# Working through a nanobody interface on a DUF4327 protein

The target is a DUF4327 domain-containing protein from Nostocales, a group of cyanobacteria; the sequence may be one domain of a longer protein. The binder is a nanobody, a single antibody domain that makes contact mainly through three loops, CDR1, CDR2 and CDR3. Residues are numbered sequentially along each chain.

Target sequence: MIQQVIHPMVKLQRNVQSLVESNIIKPNDRIWKIALLYGDEWQHWKQELLDFGFSTQDPIGDLLAVEKWDDD
Starting binder sequence: EVQLVESGGGLVQPGGSLRLSCAASGRISIRQAMAWFRQAPGQEREFVAGIRLVGSSTLYADSVRGRFTNSRDNSKNTLYLQMNSLRAEDTAVYYCAAGRFDAEGGRYPLENMDYWGQGTLVTVSS

A model of the two together, with the target as the first chain:
Amino acid sequence: MIQQVIHPMVKLQRNVQSLVESNIIKPNDRIWKIALLYGDEWQHWKQELLDFGFSTQDPIGDLLAVEKWDDD
Amino acid sequence: EVQLVESGGGLVQPGGSLRLSCAASGRISIRQAMAWFRQAPGQEREFVAGIRLVGSSTLYADSVRGRFTNSRDNSKNTLYLQMNSLRAEDTAVYYCAAGRFDAEGGRYPLENMDYWGQGTLVTVSS
Repeated sequence: MIQQVIHPMVKLQRNVQSLVESNIIKPNDRIWKIALLYGDEWQHWKQELLDFGFSTQDPIGDLLAVEKWDDD
Repeated sequence: EVQLVESGGGLVQPGGSLRLSCAASGRISIRQAMAWFRQAPGQEREFVAGIRLVGSSTLYADSVRGRFTNSRDNSKNTLYLQMNSLRAEDTAVYYCAAGRFDAEGGRYPLENMDYWGQGTLVTVSS
């Protein structure tokens, strides 16, 4: 099995997807709702999302739809 | 390095339509967005429409909302601007640009655009 480095944003997507599957949040919820679930870690993830061009007013579904996070 | 080449400009009558294309060569980072700007003679370059590479939302200048549609074809690395119901005041050189969306301000500032095409002229005249 080939070991792969997991992009930090993929880890965020997986956590958010788990919250959706558990009915804690919905894909039509706005991204800022994640702040209510992440507490002190939210400032870090907010900055990462802003760096990728996301607004906190975008739907969570838009975050989940990203297939590749490559910067190169 | 990214190169942007616009096409599709021309002469059209008021009420007519044109479709502009912007072909990108090279890789545009997922962190970047693409936008159309335009410049009429004696005027500053102004934002027309923008599309982010993440998400699904587009942003339009008030003067074109409802008449212009911005879209992307990822398989061709191409940005399109469908312009309908054209007016004389839409006459301008249209530029494709790539750069950083200002997510906090919700805008495409001209100073954030790192790459520009050479422009394609659109003339709306009877």

The target site mixes greasy and acidic residues. Leu50, Phe52 and Asp62 lie in helices, while Gly53, Phe54, Asp58, Val66, Trp69 and Asp72 lie in loops or near the chain's end. In the starting binder, CDR1 places Arg27 at Asp72, Ile30 on Phe52 and Trp69, and Arg31 on Phe52. CDR2 sends Arg52 to Gly53 and Asp58, Val54 to Gly53, Phe54 and Val66, and Ser56 to Asp62. CDR3 adds Phe101 and Ala103 against Gly53, and Glu104 against Leu50.

All structures and binding verdicts here come from computer prediction, not from measurement. Each trial is compared with the running best, which at first is the starting binder.

1. What would you expect R31A (CDR1) and F101H (CDR3), made together, to do to the strength of binding, if anything? Probably weaken it, by the prediction, so the running best stays. Arg31 covers the target's Phe52 and Phe101 rests on its Gly53. The variant's complex is not placed confidently, so its new contacts cannot be read. Alanine's small side chain may cover Phe52 poorly, but the trial does not separate the two swaps.

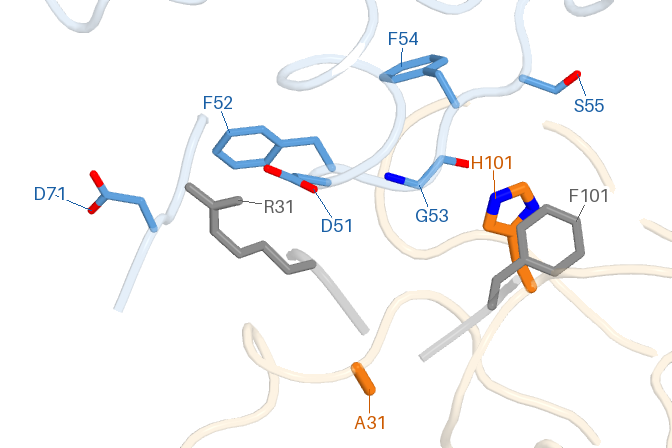
R31A and F101H near target residues Phe52 and Gly53, with the old side chains gray, the new ones orange and the target's residues blue. These views use one predicted model apiece and draw its polar contacts as dashes; the discussion ignores those that don't recur across predictions.

2. In a hypothetical where the running best acquires F101V and E104K, both in CDR3, which direction would binding move? Downward, most likely, and neither swap is kept. Before the change, Phe101 sits on the target's Gly53 and Glu104 on its Leu50. The prediction again gives no dependable placement. Valine offers less surface than phenylalanine, which may matter, though the charge reversal at 104 could equally be responsible.

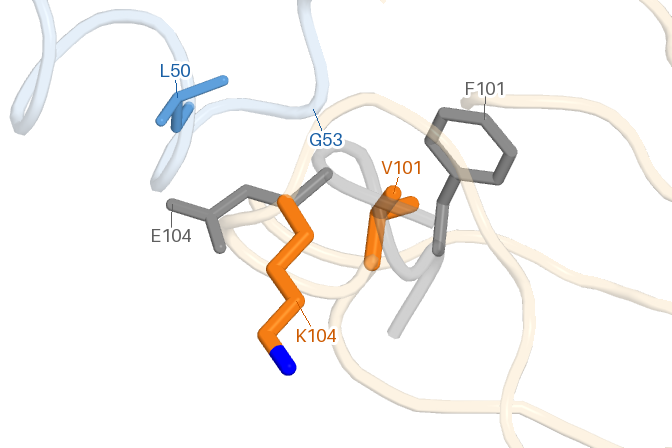
F101V and E104K beside target residues Leu50 and Gly53.

3. Would you expect G55L, in CDR2, to loosen this binder's hold on the target? No, the prediction is that it tightens it, and Leu55 joins the running best. Gly55 only grazes the target's Phe54 and Asp62; Leu55 packs against both. Neighboring Val54 gains Phe52 and Trp69 but gives up Gly53, and Ser56 loses its hydrogen bonds to Asp62. The likely reason is added greasy surface beside Phe54, outweighing the lost polar contacts. This swap is made alone, so the predicted gain belongs to it.

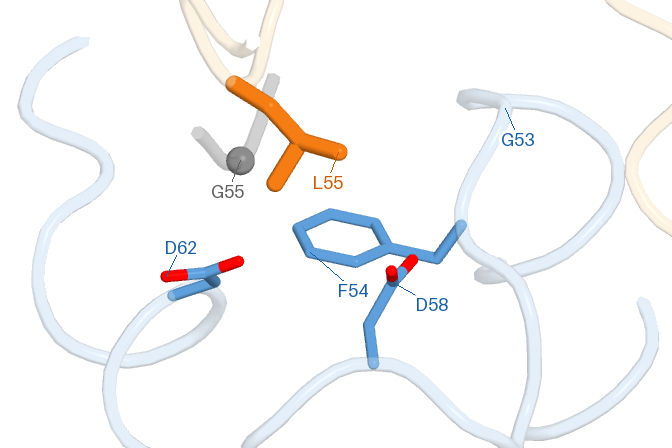
G55L beside target residues Phe54 and Asp62, with Gly53 and Asp58 nearby.

4. What do R52G and L55Y, both in CDR2, do to the binding of the binder? Together they are predicted to impair it badly, and the running best is unchanged. Arg52 had hydrogen-bonded to the backbone of the target's Gly53 and formed a salt bridge with Asp58, while Leu55 packed on Phe54 and Asp62. No trustworthy pose comes back for the variant. Glycine has no charge to offer Asp58, a plausible cause of much of the loss, but the tyrosine's share is unknown.

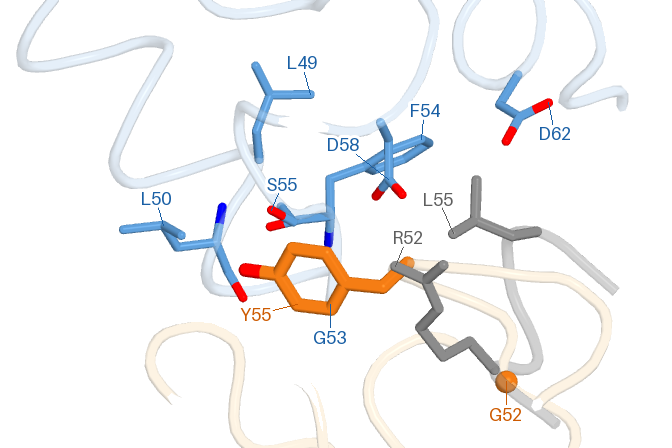
R52G and L55Y, laid onto the earlier design's pose, near target residues Gly53, Phe54, Asp58 and Asp62.

5. What do R52H (CDR2) and A103V (CDR3) do to affinity for the target? They lower it, by a large predicted margin, and are set aside. Arg52 holds the target's Gly53 and Asp58 as before, while Ala103 lightly touches Leu50, Gly53, Phe54 and Ser55. The new arrangement is too uncertain to interpret. Histidine is smaller than arginine and usually carries less positive charge, so it may serve Asp58 less well; the valine at 103 is not tested separately.

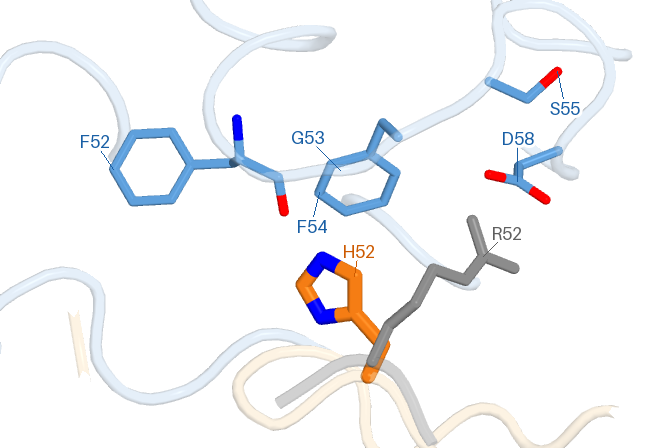
R52H, laid onto the earlier design's pose, near target residues Gly53 and Asp58.

6. Summarise the binding consequence of the S29E and I30L variant, both swaps in CDR1, for the target. Reduced binding is predicted, and the running best stands. Ser29 hydrogen-bonds to the target's Asp71. Ile30 packs on Phe52, Trp69 and Asp71, and its backbone hydrogen-bonds to Asp71. The variant's contacts cannot be assigned with confidence. Glutamate brings a negative charge toward an acidic residue, which is probably unfavorable, though I30L may contribute too.

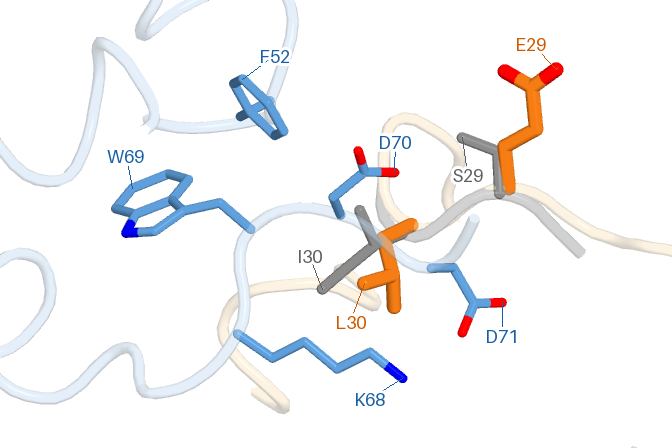
S29E and I30L near target residues Phe52, Trp69 and Asp71.

7. What would you expect R31K, in CDR1, to do to the strength of binding, if anything? Probably nothing, according to the prediction, so Arg31 remains. Arg31 packs on the target's Phe52; Lys31 packs on Phe52 and also Asp51. Elsewhere, the binder's Arg27 loses a salt bridge with Asp72. The level result may reflect the positive charge that both side chains carry.

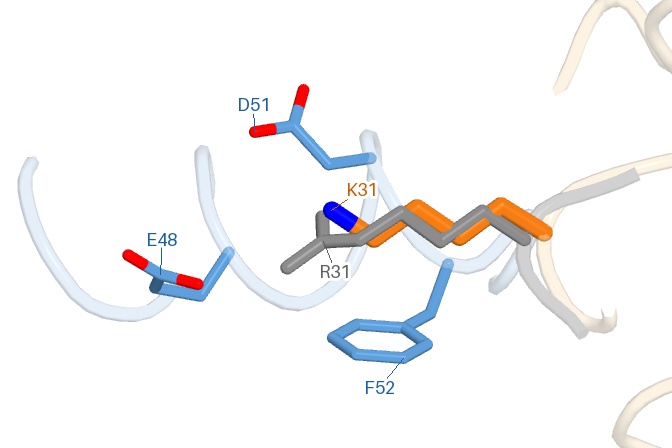
R31K beside target residues Asp51 and Phe52, with Glu48 nearby.

8. Suppose the running best acquires L55V (CDR2) and G106R (CDR3): which direction would binding move? Upward, most likely, and both swaps are carried forward. Val55 keeps the contacts of Leu55 with the target's Phe54 and Asp62. Gly106 made no steady contact, whereas Arg106 hydrogen-bonds to Ser55, packs on Ser55 and Gln57, and forms a salt bridge with Asp58. Ala103 and Glu104 also pack more firmly nearby. The new charge pairing is a likely source of the predicted gain, although the swaps were not tried apart.

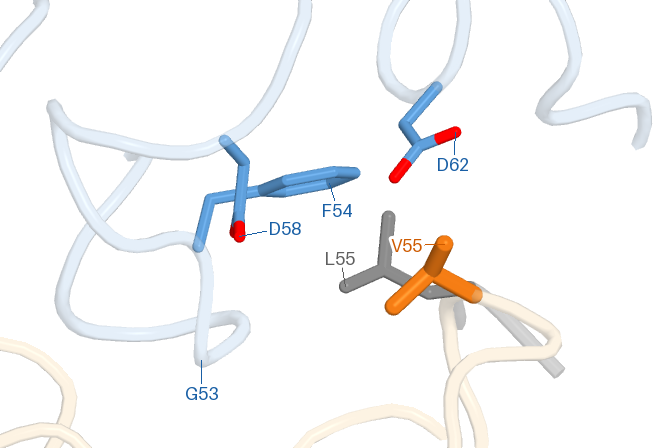
L55V beside target residues Phe54 and Asp62, with Gly53 and Asp58 nearby.

9. Would you expect S29R and M34W, both in CDR1, to loosen the binder's hold? No, the hold is predicted to be unchanged, and neither is adopted. Ser29's hydrogen bond to the target's Asp71 gives way to packing and a salt bridge from Arg29. Position 34 has no steady target contact before or after. Ile30 gains packing on Asp71, while Val55 loses Asp62. These exchanges may simply offset one another.

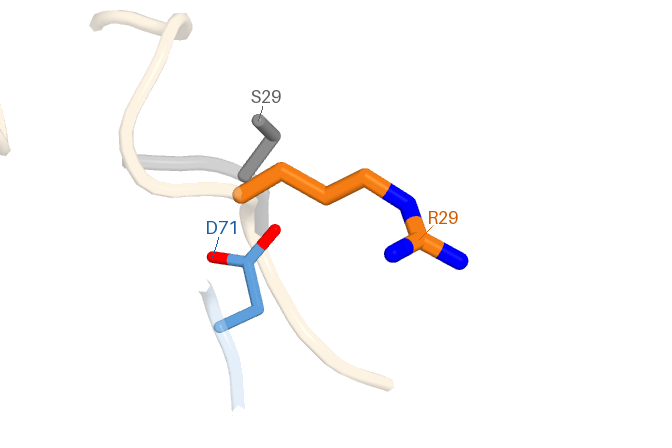
S29R beside target residue Asp71.

10. What do R27H (CDR1) and V54D (CDR2) do to the binding of the binder? They are predicted to impair it severely, so the running best holds. Arg27 hydrogen-bonds to the backbone of the target's Asp71 and forms a salt bridge with Asp72. Val54 packs among Phe52, Phe54, Val66 and Trp69. With the swaps, no pose is reliable enough to describe. A charged aspartate is probably a poor fit for that greasy cluster, but the change at Arg27 may also cost binding.

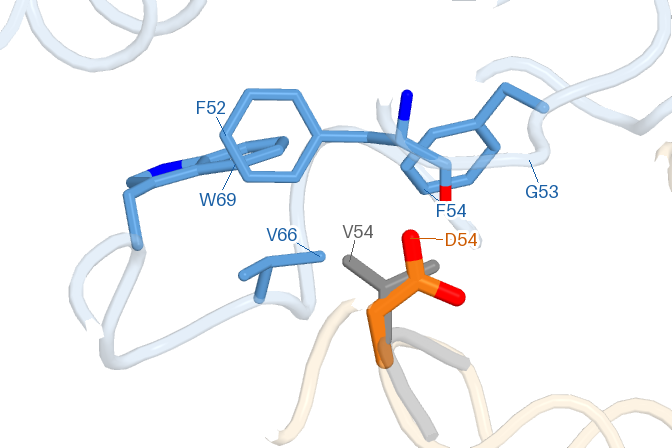
V54D, laid onto the earlier design's pose, near target residues Phe52, Phe54, Val66 and Trp69.

11. What do E104I and R106L, both in CDR3, do to affinity for the target? The prediction is that they lower it, and both are dropped. Ile104 still packs on the target's Leu50, as Glu104 did. Leu106, however, merely grazes Ser55, without Arg106's links to Gln57 and Asp58. Binder Arg100 gains a salt bridge with Asp51, while Val54, Phe101 and Ala103 each lose a contact. Losing the charge that paired with Asp58 is the likeliest reason, though not an isolated one.

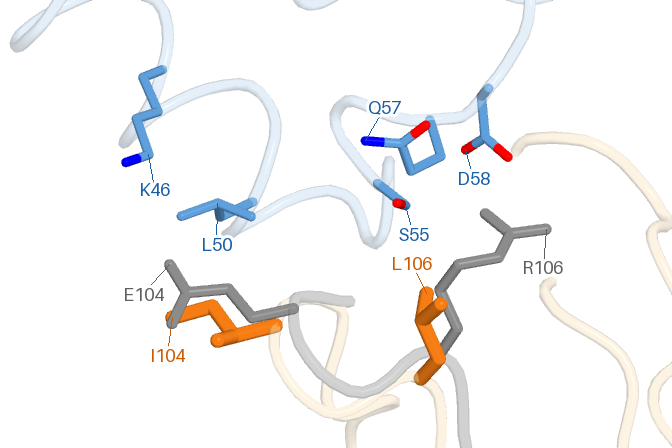
E104I and R106L near target residues Leu50, Ser55, Gln57 and Asp58.

12. Summarise the binding consequence of the S29R and R31K variant, both swaps in CDR1, for the target. Unaltered binding is the prediction, and the running best keeps Ser29 and Arg31. Arg29 packs on the target's Asp71 in place of serine's hydrogen bond, and Lys31 reaches Asp51 as well as Phe52. Ile30 gains Asp71 but loses Trp69. As before, contacts gained and lost may roughly balance.

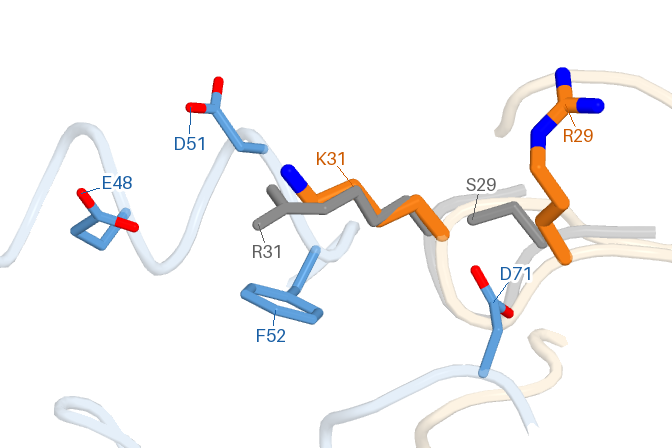
S29R and R31K near target residues Asp51, Phe52 and Asp71.

13. What would you expect S29R (CDR1) and L53Q (CDR2) to do to the strength of binding, if anything? Probably strengthen it, in the model's view, and both are carried forward. Arg29 packs on the target's Asp71 where Ser29 had hydrogen-bonded. Position 53 has no steady target contact with either residue, and Val54 even loses Trp69. The contacts do not explain the predicted gain, and the pair leaves its source open.

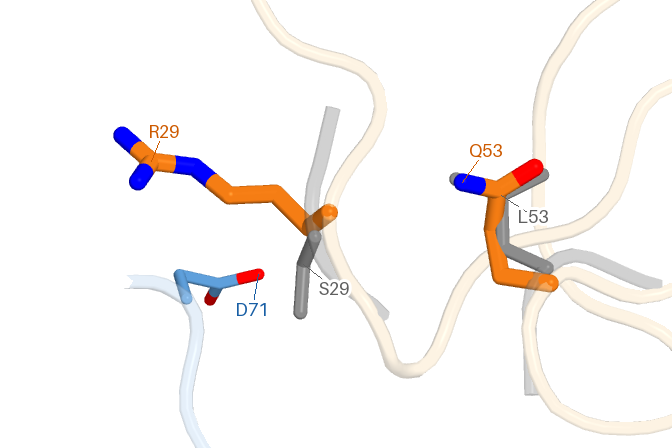
S29R and L53Q, with target residue Asp71.

14. If the running best acquires R106G and L110P, both in CDR3, which direction would binding move? Downward, most likely, so Arg106 and Leu110 remain. Gly106 gives up the hydrogen bond to the target's Ser55, the packing on Ser55 and Gln57, and the salt bridge with Asp58. Position 110 touches nothing steadily in either version. The missing arginine contacts offer a likely reason, though proline could also disturb the loop.

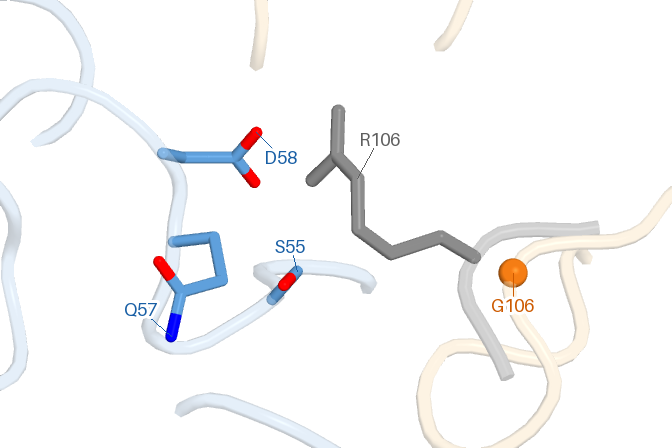
R106G near target residues Ser55, Gln57 and Asp58.

15. Would you expect I30L (CDR1) and E104D (CDR3) to loosen this binder's hold on the target? Yes, it is predicted to loosen, and the running best is kept. Leu30 still packs on the target's Phe52 and Trp69 but loses its packing on Asp71 and the backbone hydrogen bond there. Arg29 also comes away from Asp71. Asp104 grazes Lys46 and Leu50 just as Glu104 did. The weakened contact with Asp71 is the likelier cause, but the swaps remain unseparated.

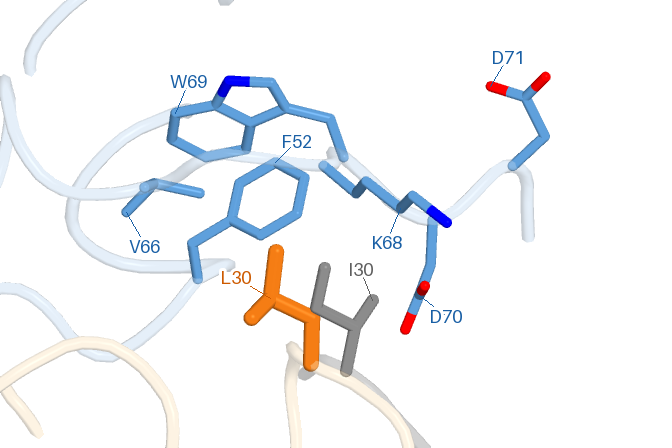
I30L near target residues Phe52, Trp69 and Asp71.

16. What do R31K (CDR1) and V54L (CDR2) do to the binding of the binder? They are predicted to enhance it, and both enter the running best. Lys31 packs on the target's Asp51 and Phe52, where Arg31 had only Phe52. Val54 had been packing on Phe54 alone; Leu54 reaches Phe52, Phe54, Val66 and Trp69. Leucine's larger greasy side chain probably helps, especially as R31K alone was predicted to be neutral in an earlier background, but V54L is not tested by itself.

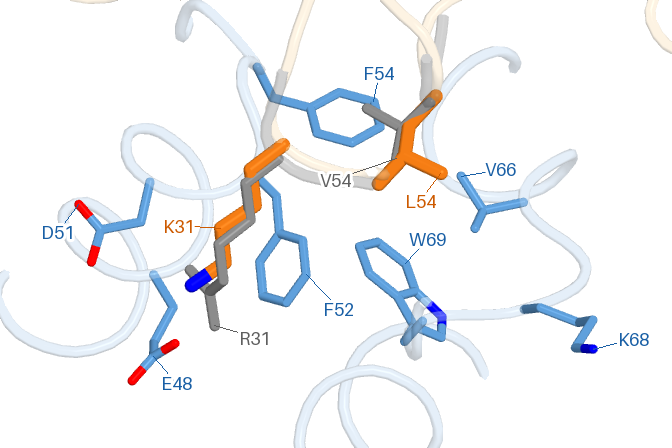
R31K and V54L near target residues Asp51, Phe52, Phe54, Val66 and Trp69.

17. What does S57T, in CDR2, do to affinity for the target? By prediction, it leaves it unchanged, and Ser57 stays. Serine lightly touches the target's Asp58 and Asp62; threonine touches only Asp62, just as lightly. Both are small and polar, and the contact is slight either way, which may be why little changes.

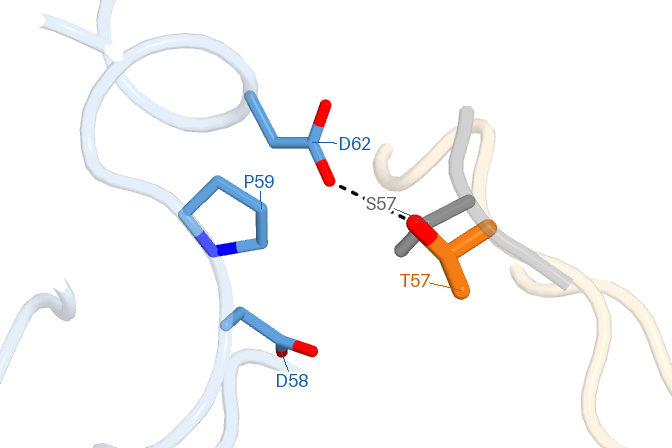
S57T near target residues Asp58 and Asp62, with Pro59 nearby.

18. Summarise the binding consequence of the I30P variant, a single CDR1 swap, for the target. Reduced binding is predicted, and Ile30 is retained. Pro30 still packs on the target's Trp69, Asp70 and Asp71, and even adds Phe52. What disappears is the backbone hydrogen bond to Asp71, so that loss is the probable reason.

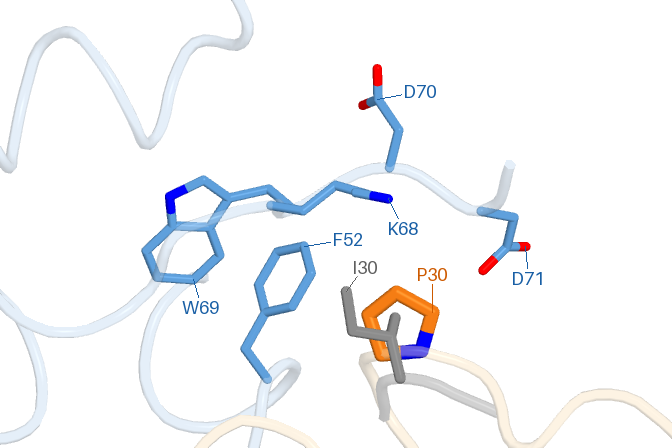
I30P near target residues Phe52, Trp69, Asp70 and Asp71.

The overall best is therefore the design from trial 16, which carries S29R, R31K, L53Q, V54L, G55V and G106R relative to the start. It is predicted to bind far better than the starting binder, and its modelled interface is moderately confident.

Final binder sequence: EVQLVESGGGLVQPGGSLRLSCAASGRIRIKQAMAWFRQAPGQEREFVAGIRQLVSSTLYADSVRGRFTNSRDNSKNTLYLQMNSLRAEDTAVYYCAAGRFDAEGRRYPLENMDYWGQGTLVTVSS

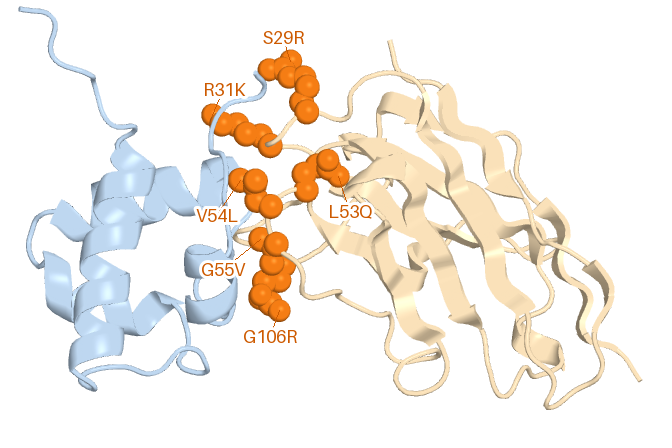
The whole final complex, with the target pale blue, the binder pale orange and the side chains that differ from the start shown as orange spheres.

What does this target want from a binder? The predictions favor greasy side chains at CDR2 positions 54 and 55, facing Phe52, Phe54, Val66 and Trp69. Leucine at 54 and leucine or valine at 55 fit the pattern; aspartate at 54 and tyrosine at 55 appeared only in paired variants that fared far worse.

They also favor arginine at 52 and 106, where it can pair with Asp58. Every replacement of either arginine came with a predicted loss, though always beside another swap. Arg27, near Asp71 and Asp72, is worth keeping on similar, thinner evidence. Position 31 accepts arginine or lysine, and position 29 tolerates arginine; glutamate at 29 is best avoided near Asp71.

Isoleucine is favored at 30, with its backbone hydrogen bond to Asp71: proline alone lowered predicted binding, and both variants containing leucine did too. In CDR3, keeping Phe101 and Glu104 is the cautious choice, since variants changing them fared worse, but no trial isolates either. Position 57 appears forgiving between serine and threonine, and the benefit that arrived with Gln53 and Arg29 remains unexplained.